The target is a PurM-like C-terminal domain-containing protein from a Candidatus Rokubacteria bacterium, and the binder is a nanobody of 117 residues. All structures and binding outcomes here come from computation, and none has been measured.

Target sequence, possibly one domain of the protein: MVSVTLLGEAARPVLRSTARPGDVVAVTGTLGRSAAGLAVLERETAPRGVDAARLDDVTGAHLRPRPRVDEGRWLAGAGGVTAMMDLSDGLATDLGRLVAESGAGARVDVERLPIAAATRVVAEALDADPVDWATGGGEDYELLVVCEPTALARLRDGLPAATGTMLTAVGEIVAGSGTRWLDGRGRAVAVAPGFEHFRE

Starting design: QVQLQESGGGLVEAGGSLRLSCLGSGLTISNYIIGWFRQAPGKEREFVASIIASSGITNYADSVKGRFTISRDNAKNTVYLQMSSLKPEDTAVYYCAGFLIGEPGVWGQGTQVTVSS

Predicted structure:
Amino acid sequence: MVSVTLLGEAARPVLRSTARPGDVVAVTGTLGRSAAGLAVLERETAPRGVDAARLDDVTGAHLRPRPRVDEGRWLAGAGGVTAMMDLSDGLATDLGRLVAESGAGARVDVERLPIAAATRVVAEALDADPVDWATGGGEDYELLVVCEPTALARLRDGLPAATGTMLTAVGEIVAGSGTRWLDGRGRAVAVAPGFEHFRE
Amino acid sequence: QVQLQESGGGLVEAGGSLRLSCLGSGLTISNYIIGWFRQAPGKEREFVASIIASSGITNYADSVKGRFTISRDNAKNTVYLQMSSLKPEDTAVYYCAGFLIGEPGVWGQGTQVTVSS
């Protein structure tokens, strides 16, 4: 209950469509934990080979999301953030909305996506690709943060010092349109779309 | 001149304890968020622990929760990191840093911690 109000209210004062080519795309915390939790909860029996702590980690992320109120407030006041929004419908969908509103595109290095160890272990047990959850899974309730490149080091160091939550650079705003998803060799990677209301 | 200086590093056996100190000179730590970071060879610097020196509110990286304790003594202008149950993977150069909103971070020179197995 409180977390939903928080995500909708706390993150919005900074979210103008001001992302510009060369800006850094970053995310708070880790991605795909909620989707992993949902995958576990939808089964009749627990996945084999995953200990209780890891199962509790991902299912807890789905059932009891922790809103990033303090993180959003800190980032909004720190300077150098050019756009920010909550990640509710998945990174692919939400980043797509952000860049469309800014009249820009993005590129994302999938190898840089912050994926928790528990999420990776659950993905292996379910024969799933954790990148699919990190890019297309919803309800993470992390923040998508776009910042000036000169601010990145300060934000990356200061956010965990102030809040305990990590900030990870995953890509860059570019000229043009759309989001390109790249592997470590710069080749395009197919990314499963998240929940897509606007395509209906 | 604003400086942070770490001390207390050294060699310790696995399971042992060390206390690191971070002394402020030319700054008043109670105005800062003070953090400890560490960097192992070939790895990126990572967050360890922080304290908002005025309020005493603390944060910890998951890898050190329950083993490390950050504290401050504002009268001595010093922040401490009590490290217990040390593991070989805790081996790193430990840095103290101070943060104010809108300003670059102030960093110490680092102190080496080596945990032998």

Residues are numbered sequentially along each chain, not by an antibody scheme. The starting design sits against a helical stretch of the target and the loop that follows it. From the nanobody's framework, Arg45 forms a salt bridge with target Asp157, Phe37 and Trp107 lie against that same aspartate, and Phe47 covers target Pro160, Ala161 and Met166.

In CDR1, Ile33 rests on target Ala161 and Ala162. In CDR2, Ser50 hydrogen-bonds to the backbone of Ala161, while Asn59 meets target Thr163 and Gly164. In CDR3, Phe99 lies across target Asp157, Gly158 and Ala161.

Is the variant with leucine in place of the binder's Phe99 affinity-enhancing, affinity-reducing or neutral toward the target?

Prediction: Affinity-reducing. The phenylalanine ring covers target Asp157, Gly158 and Ala161, where the small glycine and alanine leave the helix surface open to a broad side chain. With leucine, the model finds no reliable placement for the binder, so the new contacts are unknown. Leucine is also hydrophobic, which suggests that the ring's size and flat shape matter. Phe99 stays.

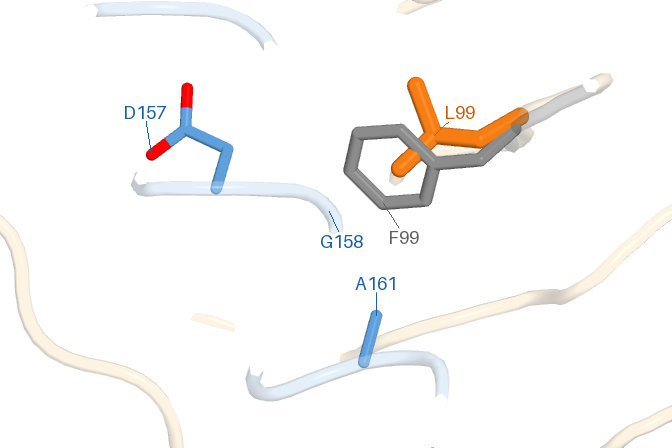
Leucine in place of Phe99, laid onto the earlier design's pose by target Asp157, Gly158 and Ala161, with the old side chain gray, the new one orange and the target's residues blue. The close-ups each come from a single predicted structure, whose polar contacts are dashed; the discussion ignores those that don't recur across predictions.

How does phenylalanine in place of the binder's Ile101 fare against the best design so far?

Prediction: It fares worse. This CDR3 isoleucine only grazes Trp74, Gly77 and Ala78 on another target helix. The phenylalanine variant yields no dependable pose. A rigid ring may be harder to accommodate here than an aliphatic chain, and isoleucine is kept.

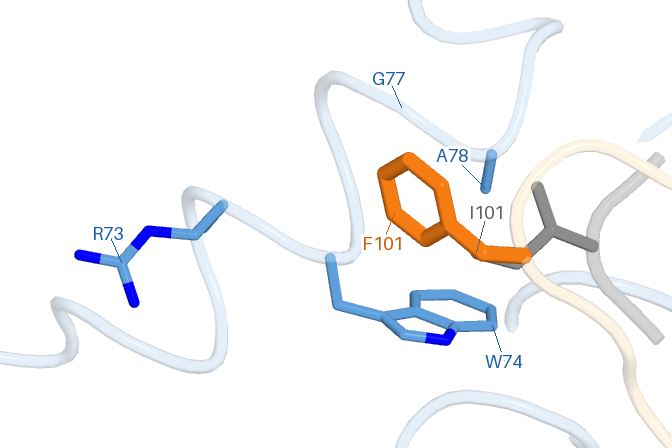
Phenylalanine in place of Ile101, with target Arg73, Trp74, Gly77 and Ala78.

Does alanine in place of the binder's Ser50 make it stick better to the target?

Prediction: No, binding stays roughly where it was. Alanine still rests on target Ala161, but without a hydroxyl it loses the hydrogen bond to that residue's backbone. The binder's Asn59 gains a hydrogen bond to the same backbone, which may compensate. With nothing gained overall, Ser50 remains.

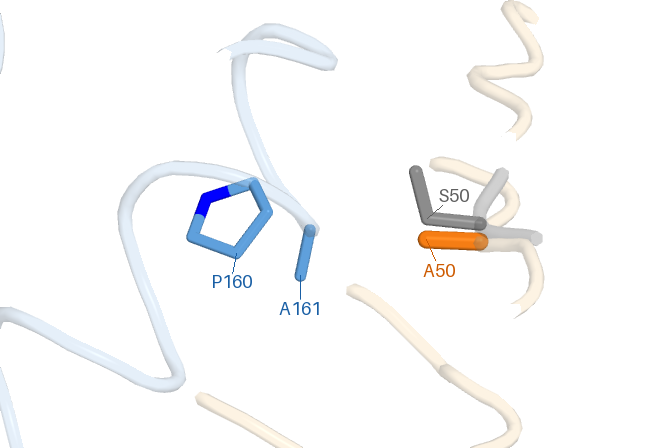
Alanine in place of Ser50, with target Pro160 and Ala161.

Does methionine in place of the binder's Glu103 qualify as an improvement?

Prediction: It qualifies; binding goes up. Both side chains at this CDR3 position make only glancing contact with target Arg154, so the contacts do not explain the gain. Glutamate might seem the natural partner for an arginine, but it forms no salt bridge here, and none is lost by removing its charge. The Met103 variant becomes the best design so far.

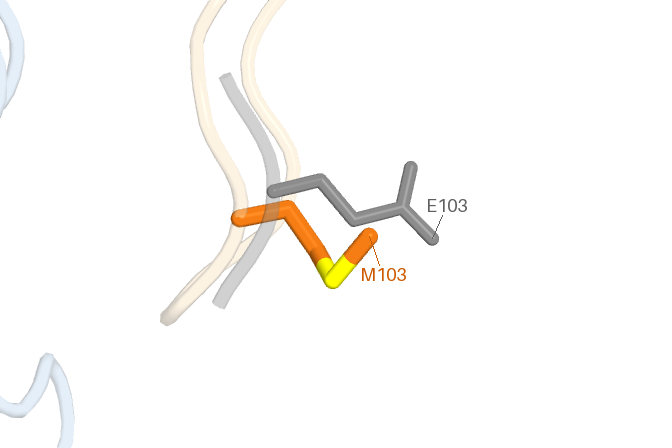
Methionine in place of Glu103, with no target residue close enough to be drawn.

Does binding survive lysine in place of the binder's Ile101 intact?

Prediction: Yes, about intact. In the design carrying Met103, isoleucine leans on target Trp74, whereas lysine lies against Gly77. The flexible hydrocarbon stem of lysine may supply comparable packing while its charged tip stays in water. The exchange brings no advantage, so Ile101 is retained.

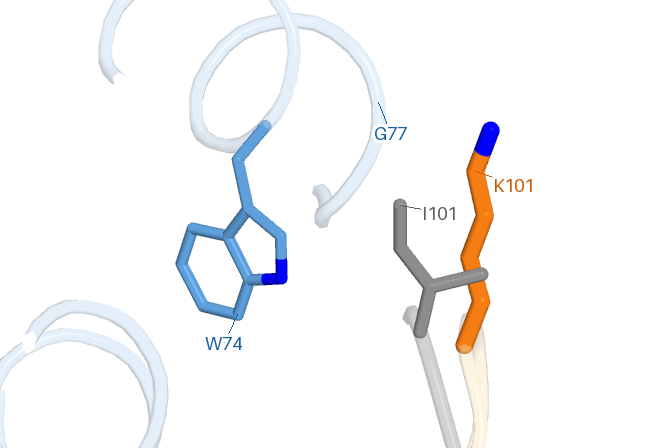
Lysine in place of Ile101, with target Trp74 and Gly77.

Would aspartate in place of the binder's Asn31 make a better design?

Prediction: Probably, yes. The mutation adds a negative charge to CDR1 with little change in shape. Neither residue keeps a lasting contact with the target, so an effect on loop conformation or longer-range electrostatics is only a guess. Asp31 is carried forward alongside Met103.

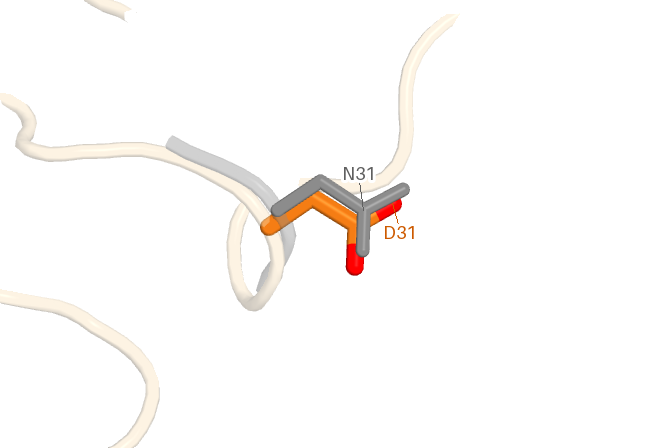
Aspartate in place of Asn31, with no target residue near enough to be drawn.

Would you class tyrosine in place of the binder's Met103 as affinity-enhancing, affinity-reducing or neutral?

Prediction: Affinity-reducing. Tyrosine, like methionine, only brushes target Arg154. An aromatic ring can stack against an arginine, but no such pairing appears. The contacts leave the loss unexplained, though a bulky ring may suit the loop less well than a flexible chain. Met103 stays.

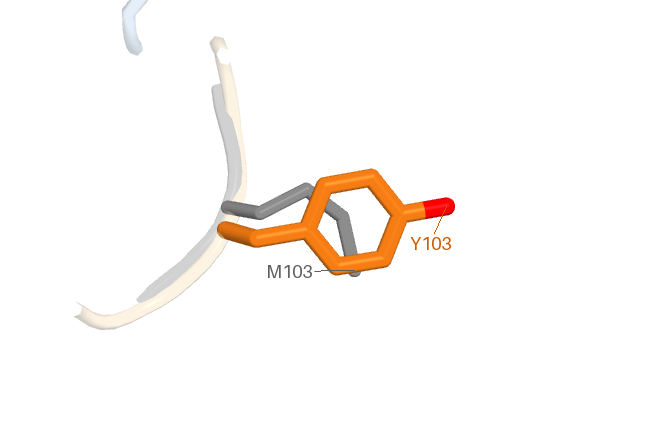
Tyrosine in place of Met103, with no target residue close enough to be drawn.

How does threonine in place of the binder's Ile101 compare with the best design so far?

Prediction: It fares worse. Isoleucine reaches target Trp74, while threonine holds no consistent contact with the target. Threonine has the same branching near the backbone but is shorter and more polar, so it probably lacks the nonpolar reach to meet this helix. Isoleucine is kept.

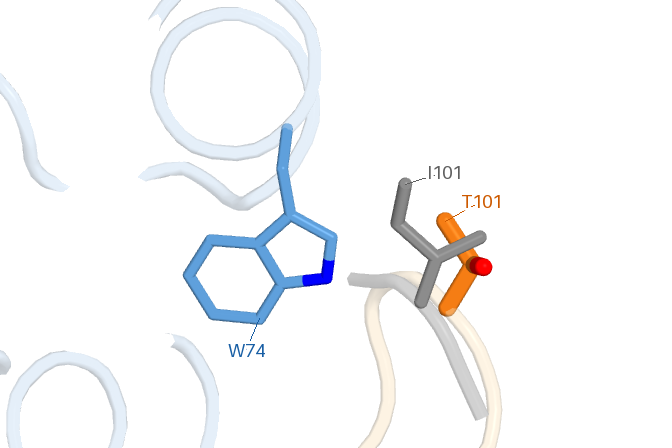
Threonine in place of Ile101, with target Trp74.

Does arginine in place of the binder's Gly102 help it hold the target more tightly?

Prediction: Yes, it improves binding by a large margin. Glycine, with no side chain, scarcely meets target Gly77 and Ala78. Arginine hydrogen-bonds to the backbone of Gly77 and lies against Ala78, and the neighbouring binder residue Ile101 shifts from Trp74 toward Ala78.

These target residues sit just before a helix gives way to the loop at Gly79. Backbone carbonyls tend to be exposed at such helix ends, which plausibly suits a long, positively charged hydrogen-bond donor. Arg102 joins Asp31 and Met103 in the best design so far.

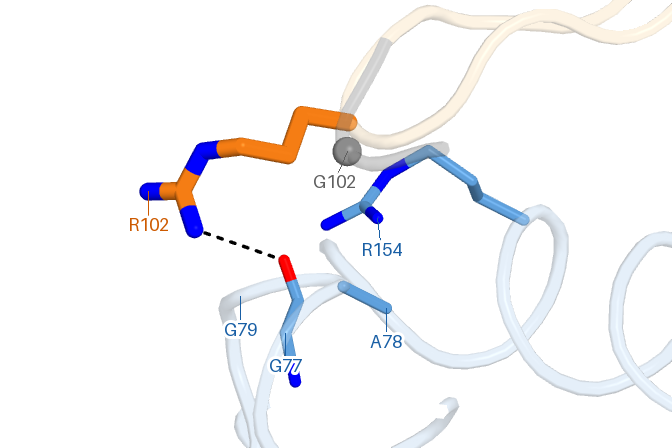
Arginine in place of Gly102, with target Gly77, Ala78, Gly79 and Arg154.

If only variants that improve binding are worth making, does tyrosine in place of the binder's Ile101 qualify?

Prediction: It doesn't; binding goes down. Isoleucine now rests on target Gly77 and Ala78. Tyrosine leaves Ala78, lies against Trp74 and Gly77, and hydrogen-bonds to the Gly77 backbone. Elsewhere, binder Glu44 gains a salt bridge with target Arg156, and binder Arg102 settles against Gly77.

These added contacts do not account for the loss. Together with the phenylalanine result, it suggests that an aromatic ring fits poorly at this position. Ile101 remains.

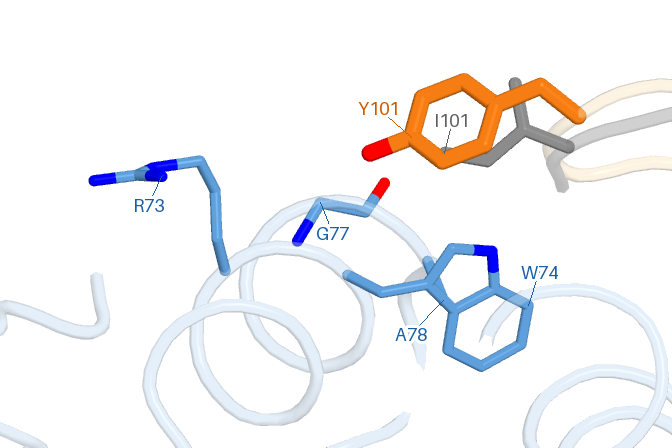
Tyrosine in place of Ile101, with target Arg73, Trp74, Gly77 and Ala78.

Does binding come through serine in place of the binder's Arg102 intact?

Prediction: No, it weakens greatly. Serine still touches target Ala78, but the hydrogen bond to the Gly77 backbone is gone. Although serine can donate a hydrogen bond, it has neither arginine's length nor its charge, and contact with Ala78 alone appears insufficient. Arg102 stays.

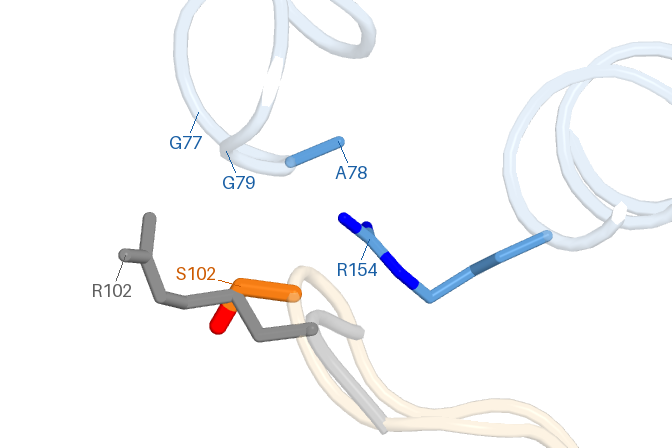
Serine in place of Arg102, with target Gly77, Ala78, Gly79 and Arg154.

Would phenylalanine in place of the binder's Arg102 make the design better?

Prediction: Probably not; it looks far worse. Arginine's hold on target Gly77 and Ala78 gives way to a complex that the model cannot place with confidence. Phenylalanine is large, but its side chain cannot donate a hydrogen bond, so bulk seems to be no substitute. Arginine is retained.

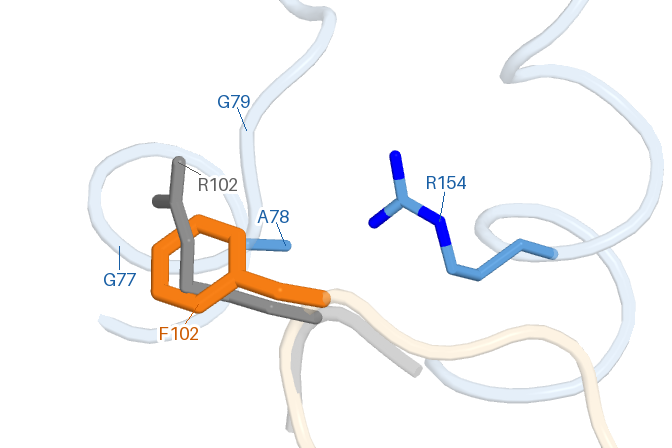
Phenylalanine in place of Arg102, with target Gly77, Ala78, Gly79 and Arg154.

Is glutamine in place of the binder's Met103 affinity-enhancing, affinity-reducing or neutral?

Prediction: Neutral. Glutamine skims target Arg154 just as methionine does. Since a polar amide does about as well, methionine's hydrophobicity is unlikely to be the key. Both are flexible and uncharged, which may be what separates them from glutamate and tyrosine, although the contacts cannot confirm it. Met103 is kept.

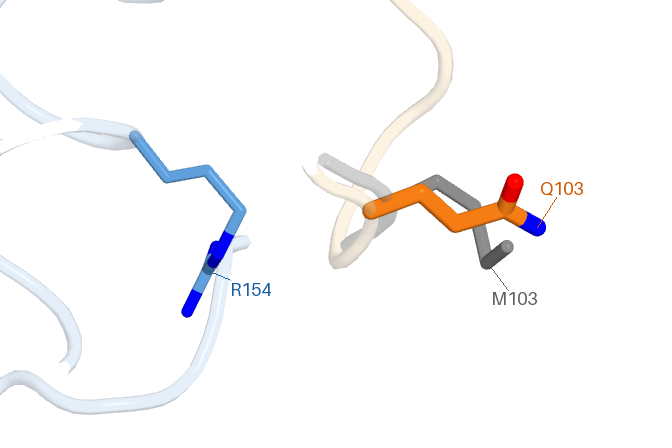
Glutamine in place of Met103, with target Arg154.

How does glutamate in place of the binder's Arg102 fare beside the best design so far?

Prediction: It fares much worse. Glutamate keeps the contact with target Ala78 but loses the hydrogen bond to Gly77. Its carboxylate cannot donate to a backbone carbonyl, and negative charge is generally unfavorable at the C-terminal end of a helix. The result fits the idea that this site prefers a long, positive donor, and Arg102 remains.

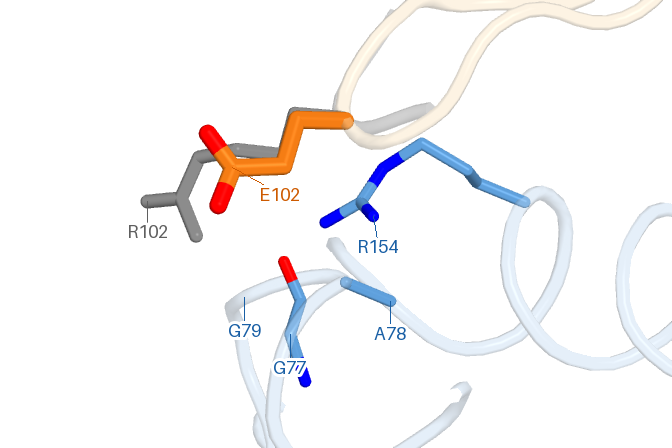
Glutamate in place of Arg102, with target Gly77, Ala78, Gly79 and Arg154.

Does histidine in place of the binder's Phe99 make it stick better to the target?

Prediction: No, it makes binding far worse. Phenylalanine spans target Asp157, Gly158 and Ala161, whereas the histidine variant has no trustworthy pose. Histidine offers a flat ring, but a smaller and more polar one. Taken with the leucine result, this suggests that the site wants a side chain that is both broad and nonpolar. Phe99 stays.

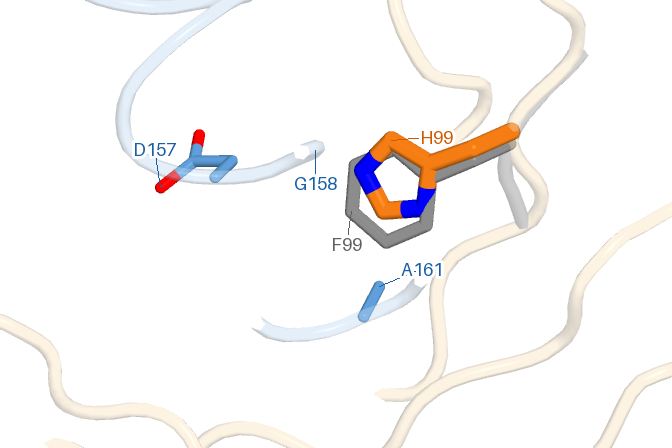
Histidine in place of Phe99, with target Asp157, Gly158 and Ala161.

The best design overall has aspartate in place of Asn31, arginine in place of Gly102 and methionine in place of Glu103. It is predicted to bind far better than the starting design, though the modelled interface is only moderately confident.

Final design: QVQLQESGGGLVEAGGSLRLSCLGSGLTISDYIIGWFRQAPGKEREFVASIIASSGITNYADSVKGRFTISRDNAKNTVYLQMSSLKPEDTAVYYCAGFLIRMPGVWGQGTQVTVSS

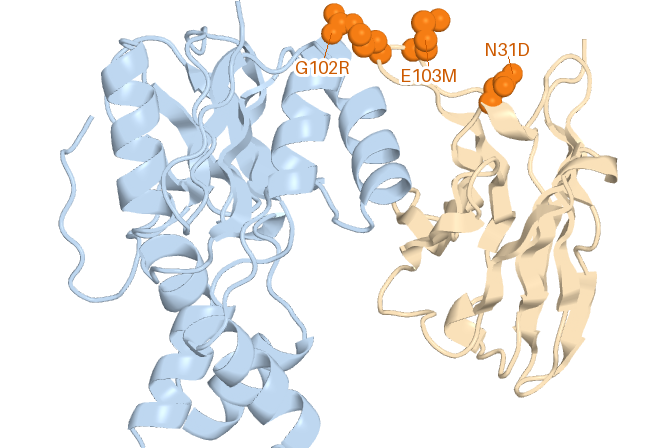
The whole final complex, with the target pale blue, the binder pale orange and the side chains that differ from the start as orange spheres.

What does this target want from a binder?

The predictions favor nonpolar cover over the target helix from Asp157 to Ala162, with phenylalanine at binder position 99. Binder Ile33, Phe37, Phe47 and Trp107 add packing, and Arg45 pairs with target Asp157 while also lying near the like charge of Arg156. None of these supporting residues is varied, so their individual worth is untested. Position 50 accepts serine or alanine, with Asn59 able to take over the hydrogen bond to target Ala161.

At target Gly77 and Ala78, the predictions strongly favor arginine at binder position 102, which hydrogen-bonds to the backbone. Beside it, position 101 suits isoleucine, and lysine does about as well in a design without Arg102. At the margins, they favor methionine or glutamine at 103 and aspartate at 31, for reasons the contacts do not reveal.

The choices predicted to do worse are leucine or histidine at 99; phenylalanine, tyrosine or threonine at 101; glycine, serine, phenylalanine or glutamate at 102; and glutamate or tyrosine at 103.